Substitutions in a minibinder against integration host factor subunit beta

The target was the beta subunit of integration host factor, a bacterial protein that bends DNA. Its site comprised a largely hydrophobic helical surface and the adjoining strands and loops, with charged residues along the edges.

Target sequence: MSNVTKKNLVEMISNRTGLTQVDTKIIVENLLETISRFLQTGKNIEIRGFGRFKVKKKKSRIARNPRTGATVQVVEGFKPVFEASKELKKRVNDKVTSGENASSLTSPAEQNSAKPGEPIY

Starting binder, 80 residues: SSADRFIAMFAAFLHGTAQNPEGSEFARMFLRRIAKYIIGNPPIRKFLKRVLEDLKKLAKPDEKEAQKVIKLLEEIVNAQ

Backbone model:
Amino acid sequence: MSNVTKKNLVEMISNRTGLTQVDTKIIVENLLETISRFLQTGKNIEIRGFGRFKVKKKKSRIARNPRTGATVQVVEGFKPVFEASKELKKRVNDKVTSGENASSLTSPAEQNSAKPGEPIY
Amino acid sequence: SSADRFIAMFAAFLHGTAQNPEGSEFARMFLRRIAKYIIGNPPIRKFLKRVLEDLKKLAKPDEKEAQKVIKLLEEIVNAQ
Repeated sequence: MSNVTKKNLVEMISNRTGLTQVDTKIIVENLLETISRFLQTGKNIEIRGFGRFKVKKKKSRIARNPRTGATVQVVEGFKPVFEASKELKKRVNDKVTSGENASSLTSPAEQNSAKPGEPIY
Repeated sequence: SSADRFIAMFAAFLHGTAQNPEGSEFARMFLRRIAKYIIGNPPIRKFLKRVLEDLKKLAKPDEKEAQKVIKLLEEIVNAQ
């Protein structure tokens, strides 16, 4: 099972915009960094029509110090969360359930098995 | 063209983030970061100019937070 990577996104955007891959990578990486910085400071990022990034507190639990027997509340930390908008959820369900195929099924890499001798059309 | 669609999507992304003060701050921080790396780059300046044009079409004059993003982007694309 293959995933679209950051490198793949940079290549796709570079080809569509005419920017070099170096310049495109700078844009993509700084977007991700800005998201990370906002979440690190506990701020929310809401993008209308897409979704919301935020940080949630993980559930706490009760633990006991085995040496002293004392009970303590242990917070297991924080987690970043993305909540898709209604519009994005609808778009995903319309395209996925309608059978719109992923172009990856027709990629040249899927034809790297033995030479079948058939036309690509 | 596919470049026109991506430019429109980029503008819509900026517009969609600039719907409240926190989102506007995010968009402006992002733009300031990329301005440092690509200032003086004619292809990037041309790209951002087209993004600015689309963003101005999306944002109404009374959208105060989006107008802050537009103002910053104007400063970036017009810098020499």

All structures and outcomes were computed, and none was measured experimentally.

In the starting model, the binder's first helix laid Phe6, Phe10 and Phe13 against target Ile13, Thr17, Ile27, Leu31 and Ile47. Its second helix ran along the target from Ile26 to Phe38, and its third reached target Leu19 and Asp23. Each mutant was made from, and compared with, the best binder up to that point, called the working design.

The binder with p.Phe26Ile was predicted to underperform the starting design by a wide margin. Phe26, in the second helix, had nestled among target Leu31, Thr34, Ile35, Phe38 and Ile45, whereas the mutant could not be placed reliably. A shorter, beta-branched side chain probably could not fill the space the ring had occupied. Phe26 was retained.

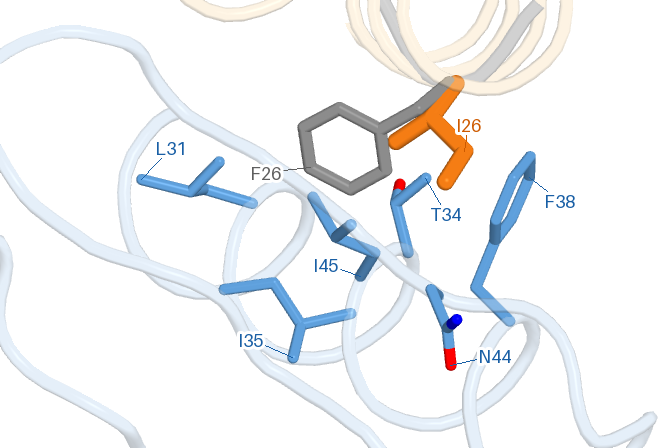
Binder p.Phe26Ile overlaid on the earlier pose, with the old side chain gray, the new one orange and target residues, including Ile35, Phe38 and Ile45, blue. Dashes in these pictures mark polar contacts in a single prediction; the discussion ignores those that don't recur across predictions.

After p.Met9Gly + p.Phe30Tyr, predicted affinity was higher. In the second helix, Tyr30 kept the ring's packing against target Asn30, Leu31 and Thr34 and exchanged packing on target Ile27 for a hydrogen bond to its backbone. In the first helix, Met9 had lacked a steady partner, and Gly9 only grazed the target's tail. Binder Ile44 also gained contact with target Ile26, while binder Ile34 left target Asn30. The new hydrogen bond was a plausible cause, although neither substitution was tested alone. This mutant became the working design.

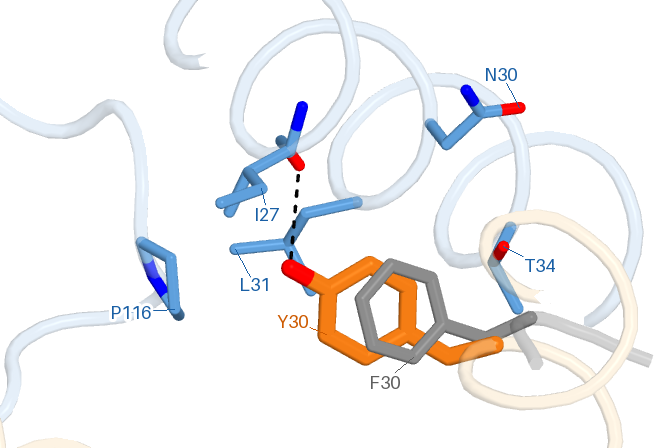
Binder p.Phe30Tyr beside target Ile27, Asn30, Leu31 and Thr34.

With p.Thr17Ala added, the binder was modelled as binding more readily. Thr17, late in the first helix, had only brushed target Glu46 and Ile47. Ala17 rested against Ile47, and binder Asn20 gained a hydrogen bond to the backbone of target Glu46. A small residue well suited to helices may have let this end settle against the target strand. The substitution was carried forward.

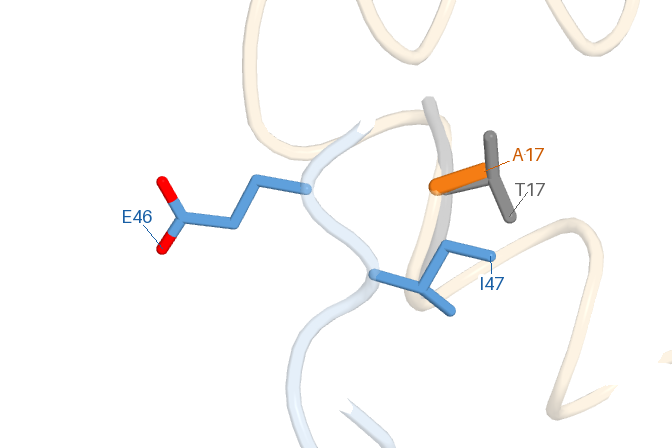
Binder p.Thr17Ala beside target Glu46 and Ile47.

The binder with p.Asn20Arg + p.Tyr30Gln fell far short of the working design in the prediction and was dropped. No dependable pose emerged. Loop residue Asn20 had bonded to the backbone of target Glu46, and binder Tyr30 to that of target Ile27. Glutamine can form hydrogen bonds but lacks the ring's broad packing surface, and arginine is much longer than asparagine, so either could have been responsible.

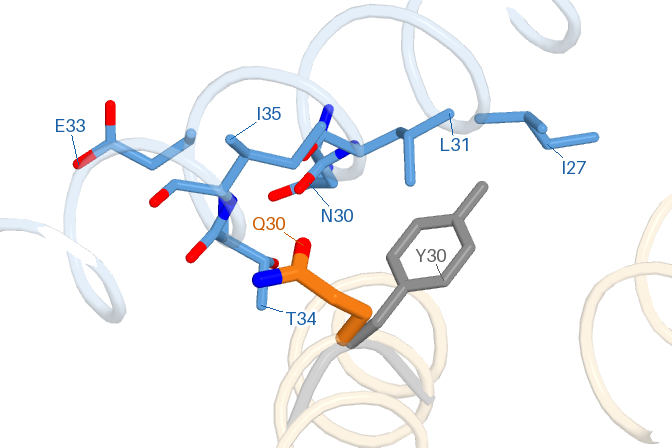
Binder p.Tyr30Gln overlaid on the earlier pose, near target Ile27, Asn30, Leu31 and Thr34.

After p.Gln19Met + p.Phe26Tyr, computed affinity was much lower, and neither was kept. Met19, at the end of the first helix, still lay against target Arg48 but lacked glutamine's hydrogen bond to it. Binder Tyr26 met target Thr34, Ile35, Phe38 and Ile45, just as phenylalanine had. Burying a hydroxyl among these mostly nonpolar groups may have been costly, though the lost bond could also have contributed.

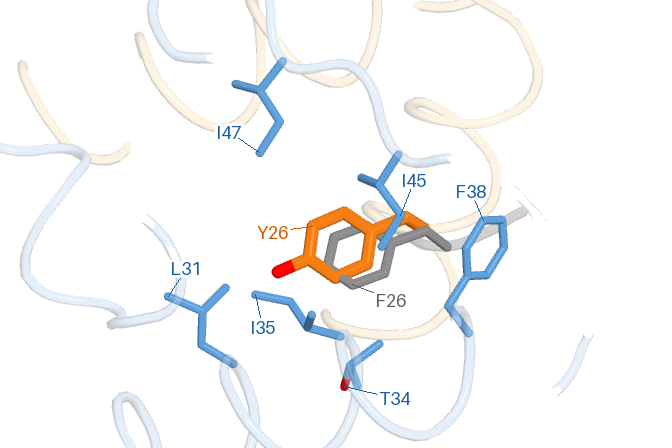
Binder p.Phe26Tyr among target Thr34, Ile35, Phe38 and Ile45.

Carrying p.Ala17Leu, the binder was expected to bind less readily. Leu17 gave up alanine's packing on target Ile47 and only skimmed Ile45 and Glu46, while binder Gly16 and Gln19 lost their hydrogen bonds to target Arg48. The larger side chain probably held the helix end away from the target. Ala17 stayed.

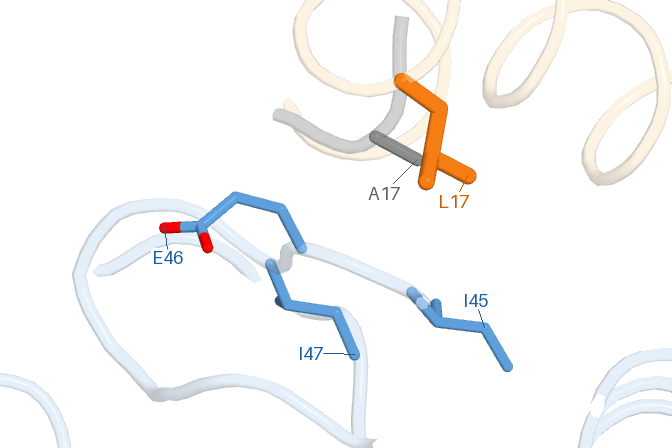
Binder p.Ala17Leu beside target Ile45, Glu46 and Ile47.

The binder with p.Ser2Gln + p.Phe13Ile was predicted to underperform the working design and was set aside. Binder position 2 touched target Arg16 either way. Phe13 had bridged target Leu31 and Ile47, but isoleucine reached only Ile47, and binder Ala17 and Asn20 lost their contacts with the target strand. Reduced reach at position 13 seemed the likelier cause, although it was not isolated.

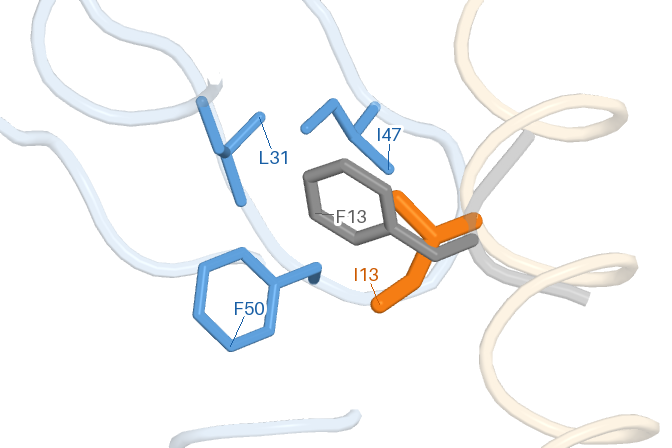
Binder p.Phe13Ile near target Leu31, Ile47 and Phe50.

After p.Phe13Tyr, predicted affinity was far lower. The binder shifted on the target, and Tyr13 found no lasting contact to replace the packing on target Leu31 and Ile47. Only a hydroxyl had been added, which suggested that this hydrophobic spot had no room or no partner for it. Phe13 was retained.

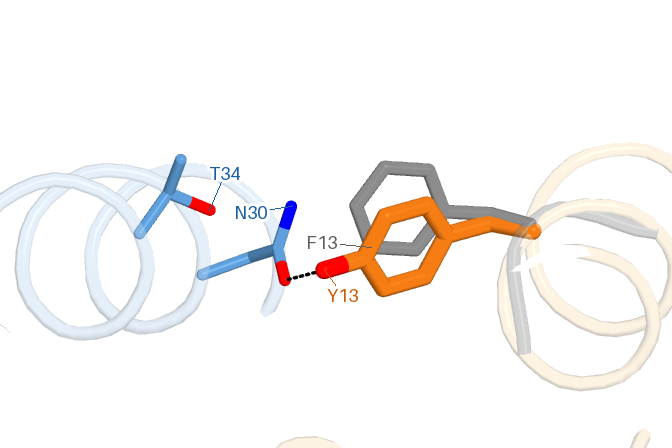
Binder p.Phe13Tyr, with the old binder overlaid on the new pose, near target Asn30 and Thr34.

With p.Gly23Arg + p.Arg33Leu, both in the second helix, the binder was modelled as binding much less readily, and its placement was uncertain. Gly23 had lain just within reach of target Glu46. Arg33 had hydrogen-bonded to target Asn30 and leaned on target Glu33, despite the like charge of target Arg37 nearby. Crowding at binder position 23 or lost polar contacts at 33 could each account for the result. Both substitutions were discarded.

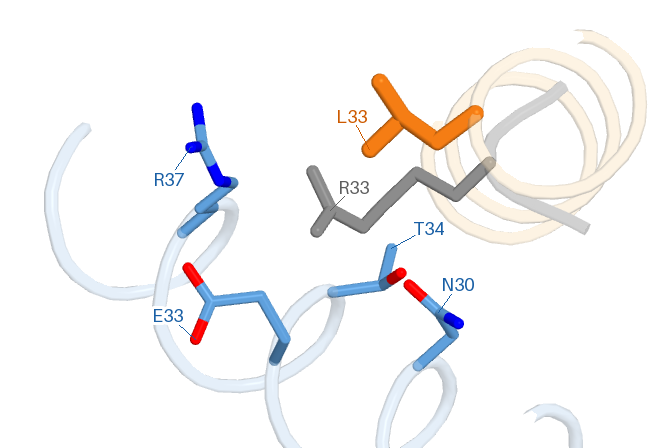
Binder p.Arg33Leu overlaid on the earlier pose, near target Asn30, Glu33 and Arg37.

The binder with p.Tyr30Pro trailed far behind the working design in predicted binding. Pro30 still touched target Leu31 and Thr34 but lost the bond to Ile27 and the packing on Asn30. Binder Ala17, Asn20 and Arg33 also lost contacts. Besides removing the aromatic ring, proline probably strained the second helix, since it cannot donate a backbone hydrogen bond. Tyr30 stayed.

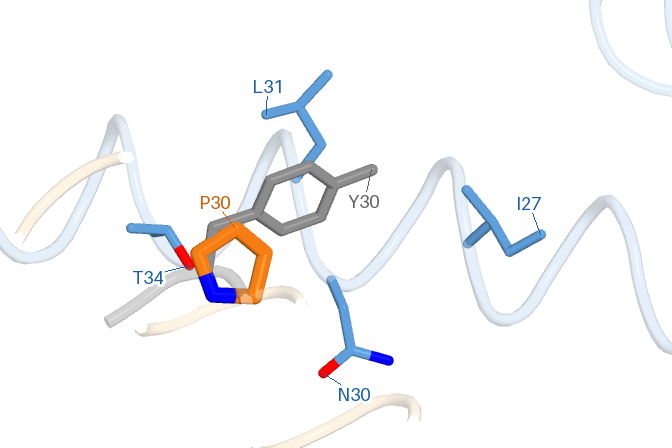
Binder p.Tyr30Pro beside target Ile27, Asn30, Leu31 and Thr34.

After p.Ala3Ile + p.Arg33Pro, computed affinity dropped sharply, and the pair was rejected. Near the binder's N terminus, Ile3 traded a backbone hydrogen bond with target Arg16 for packing on target Thr17. Pro33 still touched target Asn30 but no longer bonded to it or reached target Glu33. Binder Tyr30 gained a backbone hydrogen bond to target Asn30, while binder Ala17, Asn20 and Ile44 lost contacts. A mid-helix proline was again a likely culprit, though its share was unknown.

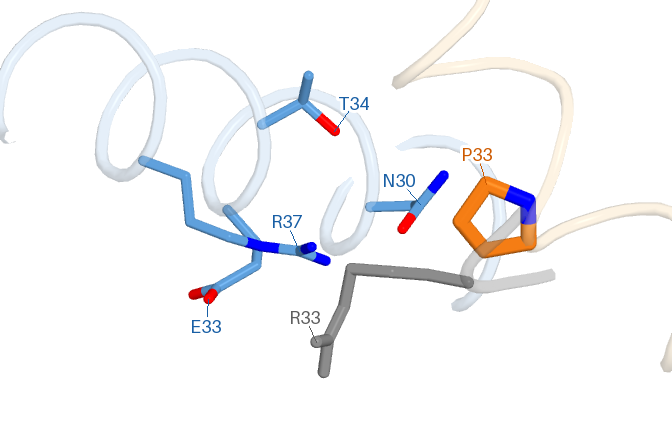
Binder p.Arg33Pro beside target Asn30, Glu33, Thr34 and Arg37.

Carrying p.Phe13Val + p.Ala17Gly, the binder was expected to bind far less readily. Val13 reached target Ile47 but not Leu31, Gly17 made only glancing contacts, and binder Asn20 lost its bond to target Glu46. Both substitutions removed nonpolar surface and may also have loosened the first helix. Neither was kept.

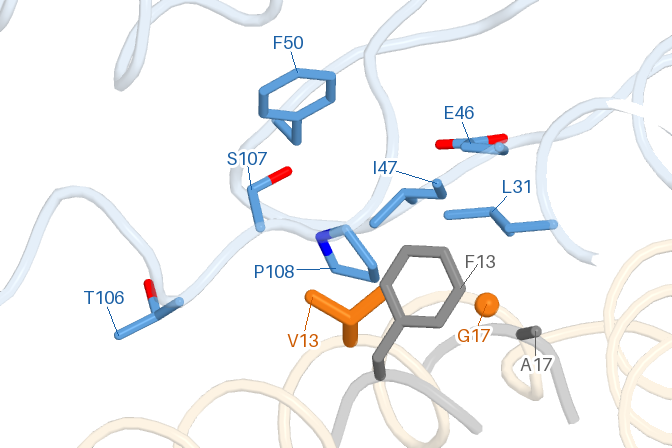
Binder p.Phe13Val + p.Ala17Gly near target Leu31, Glu46, Ile47 and Phe50.

The binder with p.Glu22Asp roughly matched the working design in predicted binding and was not adopted. At the start of the second helix, Asp22 sat against target Phe38 and Lys43, which glutamate had only grazed. Binder Ala17 and Asn20 lost their strand contacts, so either the changes offset each other or those contacts mattered little on their own.

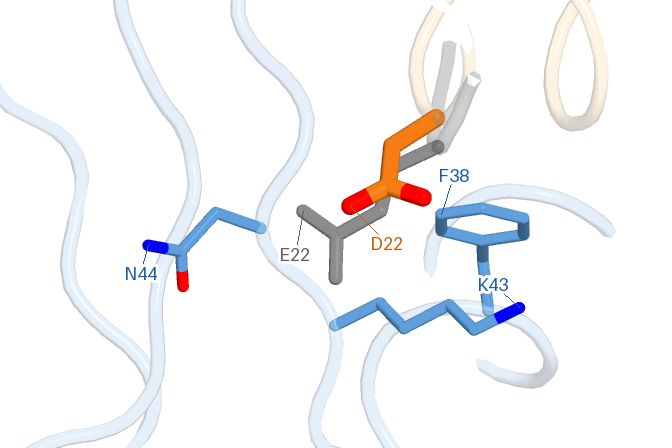
Binder p.Glu22Asp beside target Phe38, Lys43 and Asn44.

After p.Glu22Met + p.Phe26Tyr, modelled affinity was much lower, leaving the working design unchanged. Met22 made fuller contact with target Phe38 and Lys43, and Tyr26 kept phenylalanine's neighbours. However, binder Ala17 left target Ile47, and binder Gln19 and Asn20 lost their hydrogen bonds. A second large loss involving Tyr26 strengthened the suspicion that its hydroxyl was poorly accommodated.

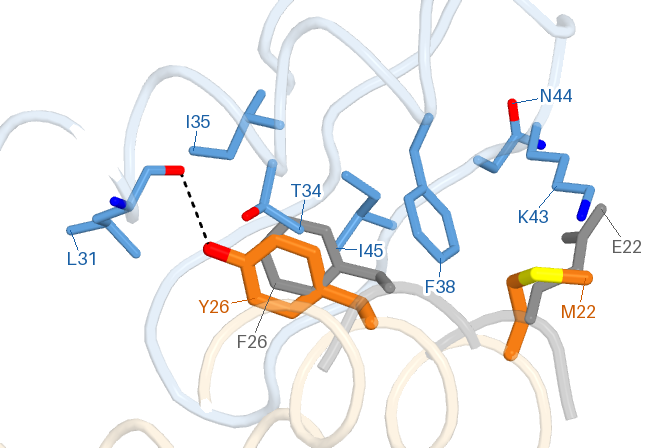
Binder p.Glu22Met + p.Phe26Tyr among target Thr34, Ile35, Phe38, Lys43 and Ile45.

With p.Gly16Glu, the binder was predicted to bind about as before. Glu16, in the first helix, preserved glycine's backbone hydrogen bond with target Arg48 and added packing and a salt bridge to it, while binder Ala17 slipped off target Ile47. A salt bridge at the rim may scarcely have repaid the cost of drawing its charges out of water. Gly16 stayed.

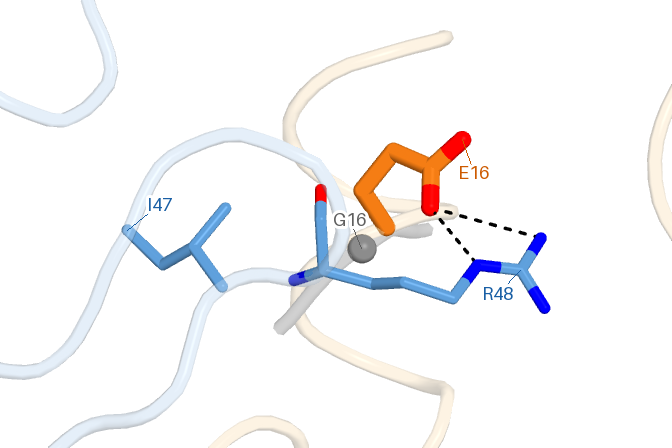
Binder p.Gly16Glu beside target Ile47 and Arg48.

The binder with p.Phe6Ser was computed to be about level with the working design. Phe6 had covered target Ile13 and Thr17, whereas serine only brushed target Arg16 and Thr17, and binder Ala17 again lost its packing. The contacts did not explain why removing a whole ring cost so little. The substitution was not carried forward.

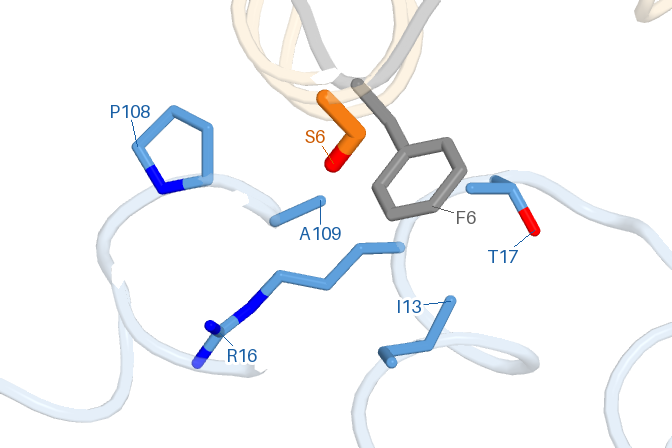
Binder p.Phe6Ser near target Ile13, Arg16 and Thr17.

After p.Ala3Glu + p.Phe26Tyr, predicted affinity was far lower, and the mutant was discarded. Ala3 had shared a backbone hydrogen bond with target Arg16, and Phe26 had filled the patch around target Ile35, but the new pose was too uncertain to interpret. All three Tyr26 mutants had fared badly with different companions, which implicated the tyrosine without isolating it.

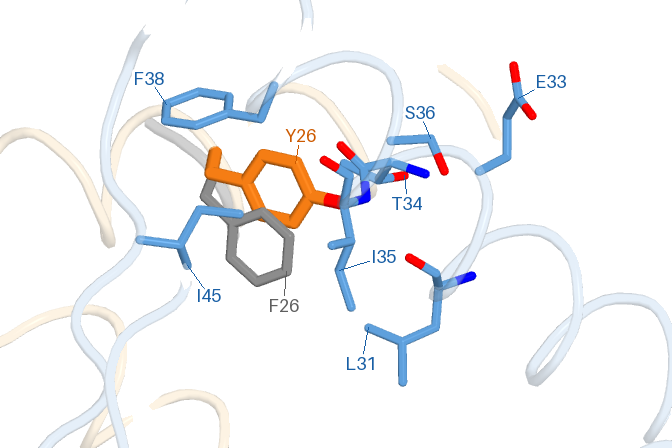
Binder p.Phe26Tyr overlaid on the earlier pose, among target Thr34, Ile35, Phe38 and Ile45.

Carrying p.Gln19Lys + p.Met29Ile, the binder was expected to bind much as before, and the pair was not adopted. Lys19 still lay against target Arg48, with a like charge in place of a hydrogen bond. Ile29, in the second helix, covered target Thr34 and Phe38 as methionine had, and binder Ala17 lost touch with target Ile47. Unless the effects cancelled, the Gln19 bond was dispensable, pointing further to Tyr26 as the trouble in p.Gln19Met + p.Phe26Tyr.

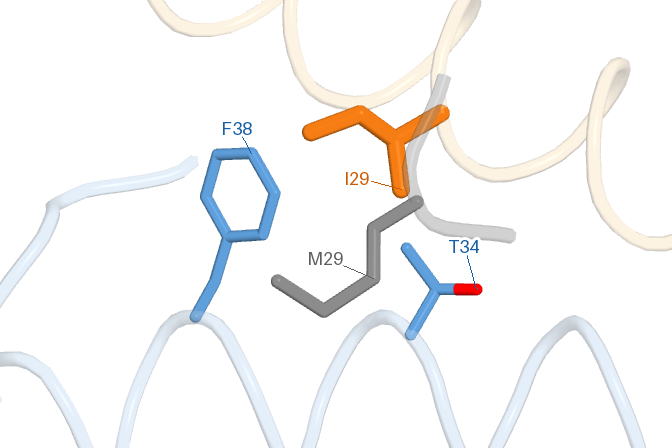
Binder p.Met29Ile beside target Thr34 and Phe38.

The binder with p.Tyr37Gln approximately matched the working design in the prediction. Late in the second helix, Gln37 kept tyrosine's contact with target Ile26 and added a hydrogen bond to target Asn30, while binder Ala17 came away from target Ile47. An aromatic ring appeared unnecessary here, but with no clear gain Tyr37 stayed.

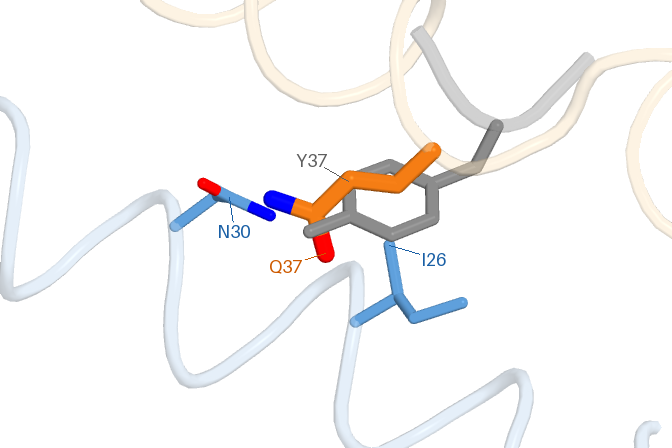
Binder p.Tyr37Gln beside target Ile26 and Asn30.

The best design overall carried p.Met9Gly + p.Thr17Ala + p.Phe30Tyr. It ranked far above the start in predicted binding, and its interface was modelled with confidence.

Final sequence: SSADRFIAGFAAFLHGAAQNPEGSEFARMYLRRIAKYIIGNPPIRKFLKRVLEDLKKLAKPDEKEAQKVIKLLEEIVNAQ

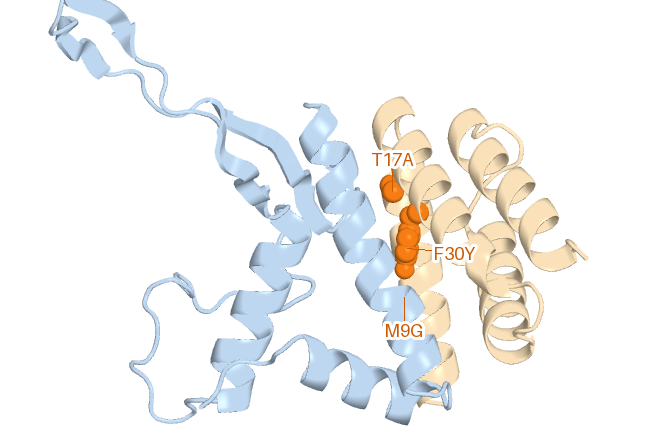
The whole final complex, with the target pale blue, the binder pale orange and side chains that differ from the start as orange spheres.

The predictions favored a binder built around three aromatic residues. Phenylalanine suited position 13, between target Leu31 and Ile47, and position 26, against target Thr34, Ile35, Phe38 and Ile45. Tyrosine appeared to suit position 30, where it could both pack and bond to the backbone of target Ile27, although its gain came together with Gly9. Alanine was preferred over threonine or leucine at binder position 17, probably for its size and helical tendency, since its contact with target Ile47 often vanished without penalty. Binder Arg33, bonded to target Asn30, seemed worth keeping on the evidence of double mutants alone.

The predictions disfavored mutants with tyrosine or smaller branched side chains at binder positions 13 and 26, bulk at 17, loss of the aromatic ring at 30, or proline within the second helix. Binder positions 6, 16, 19, 22, 29 and 37 each tolerated a change, but an extra salt bridge or hydrogen bond at these outer positions brought no clear predicted benefit.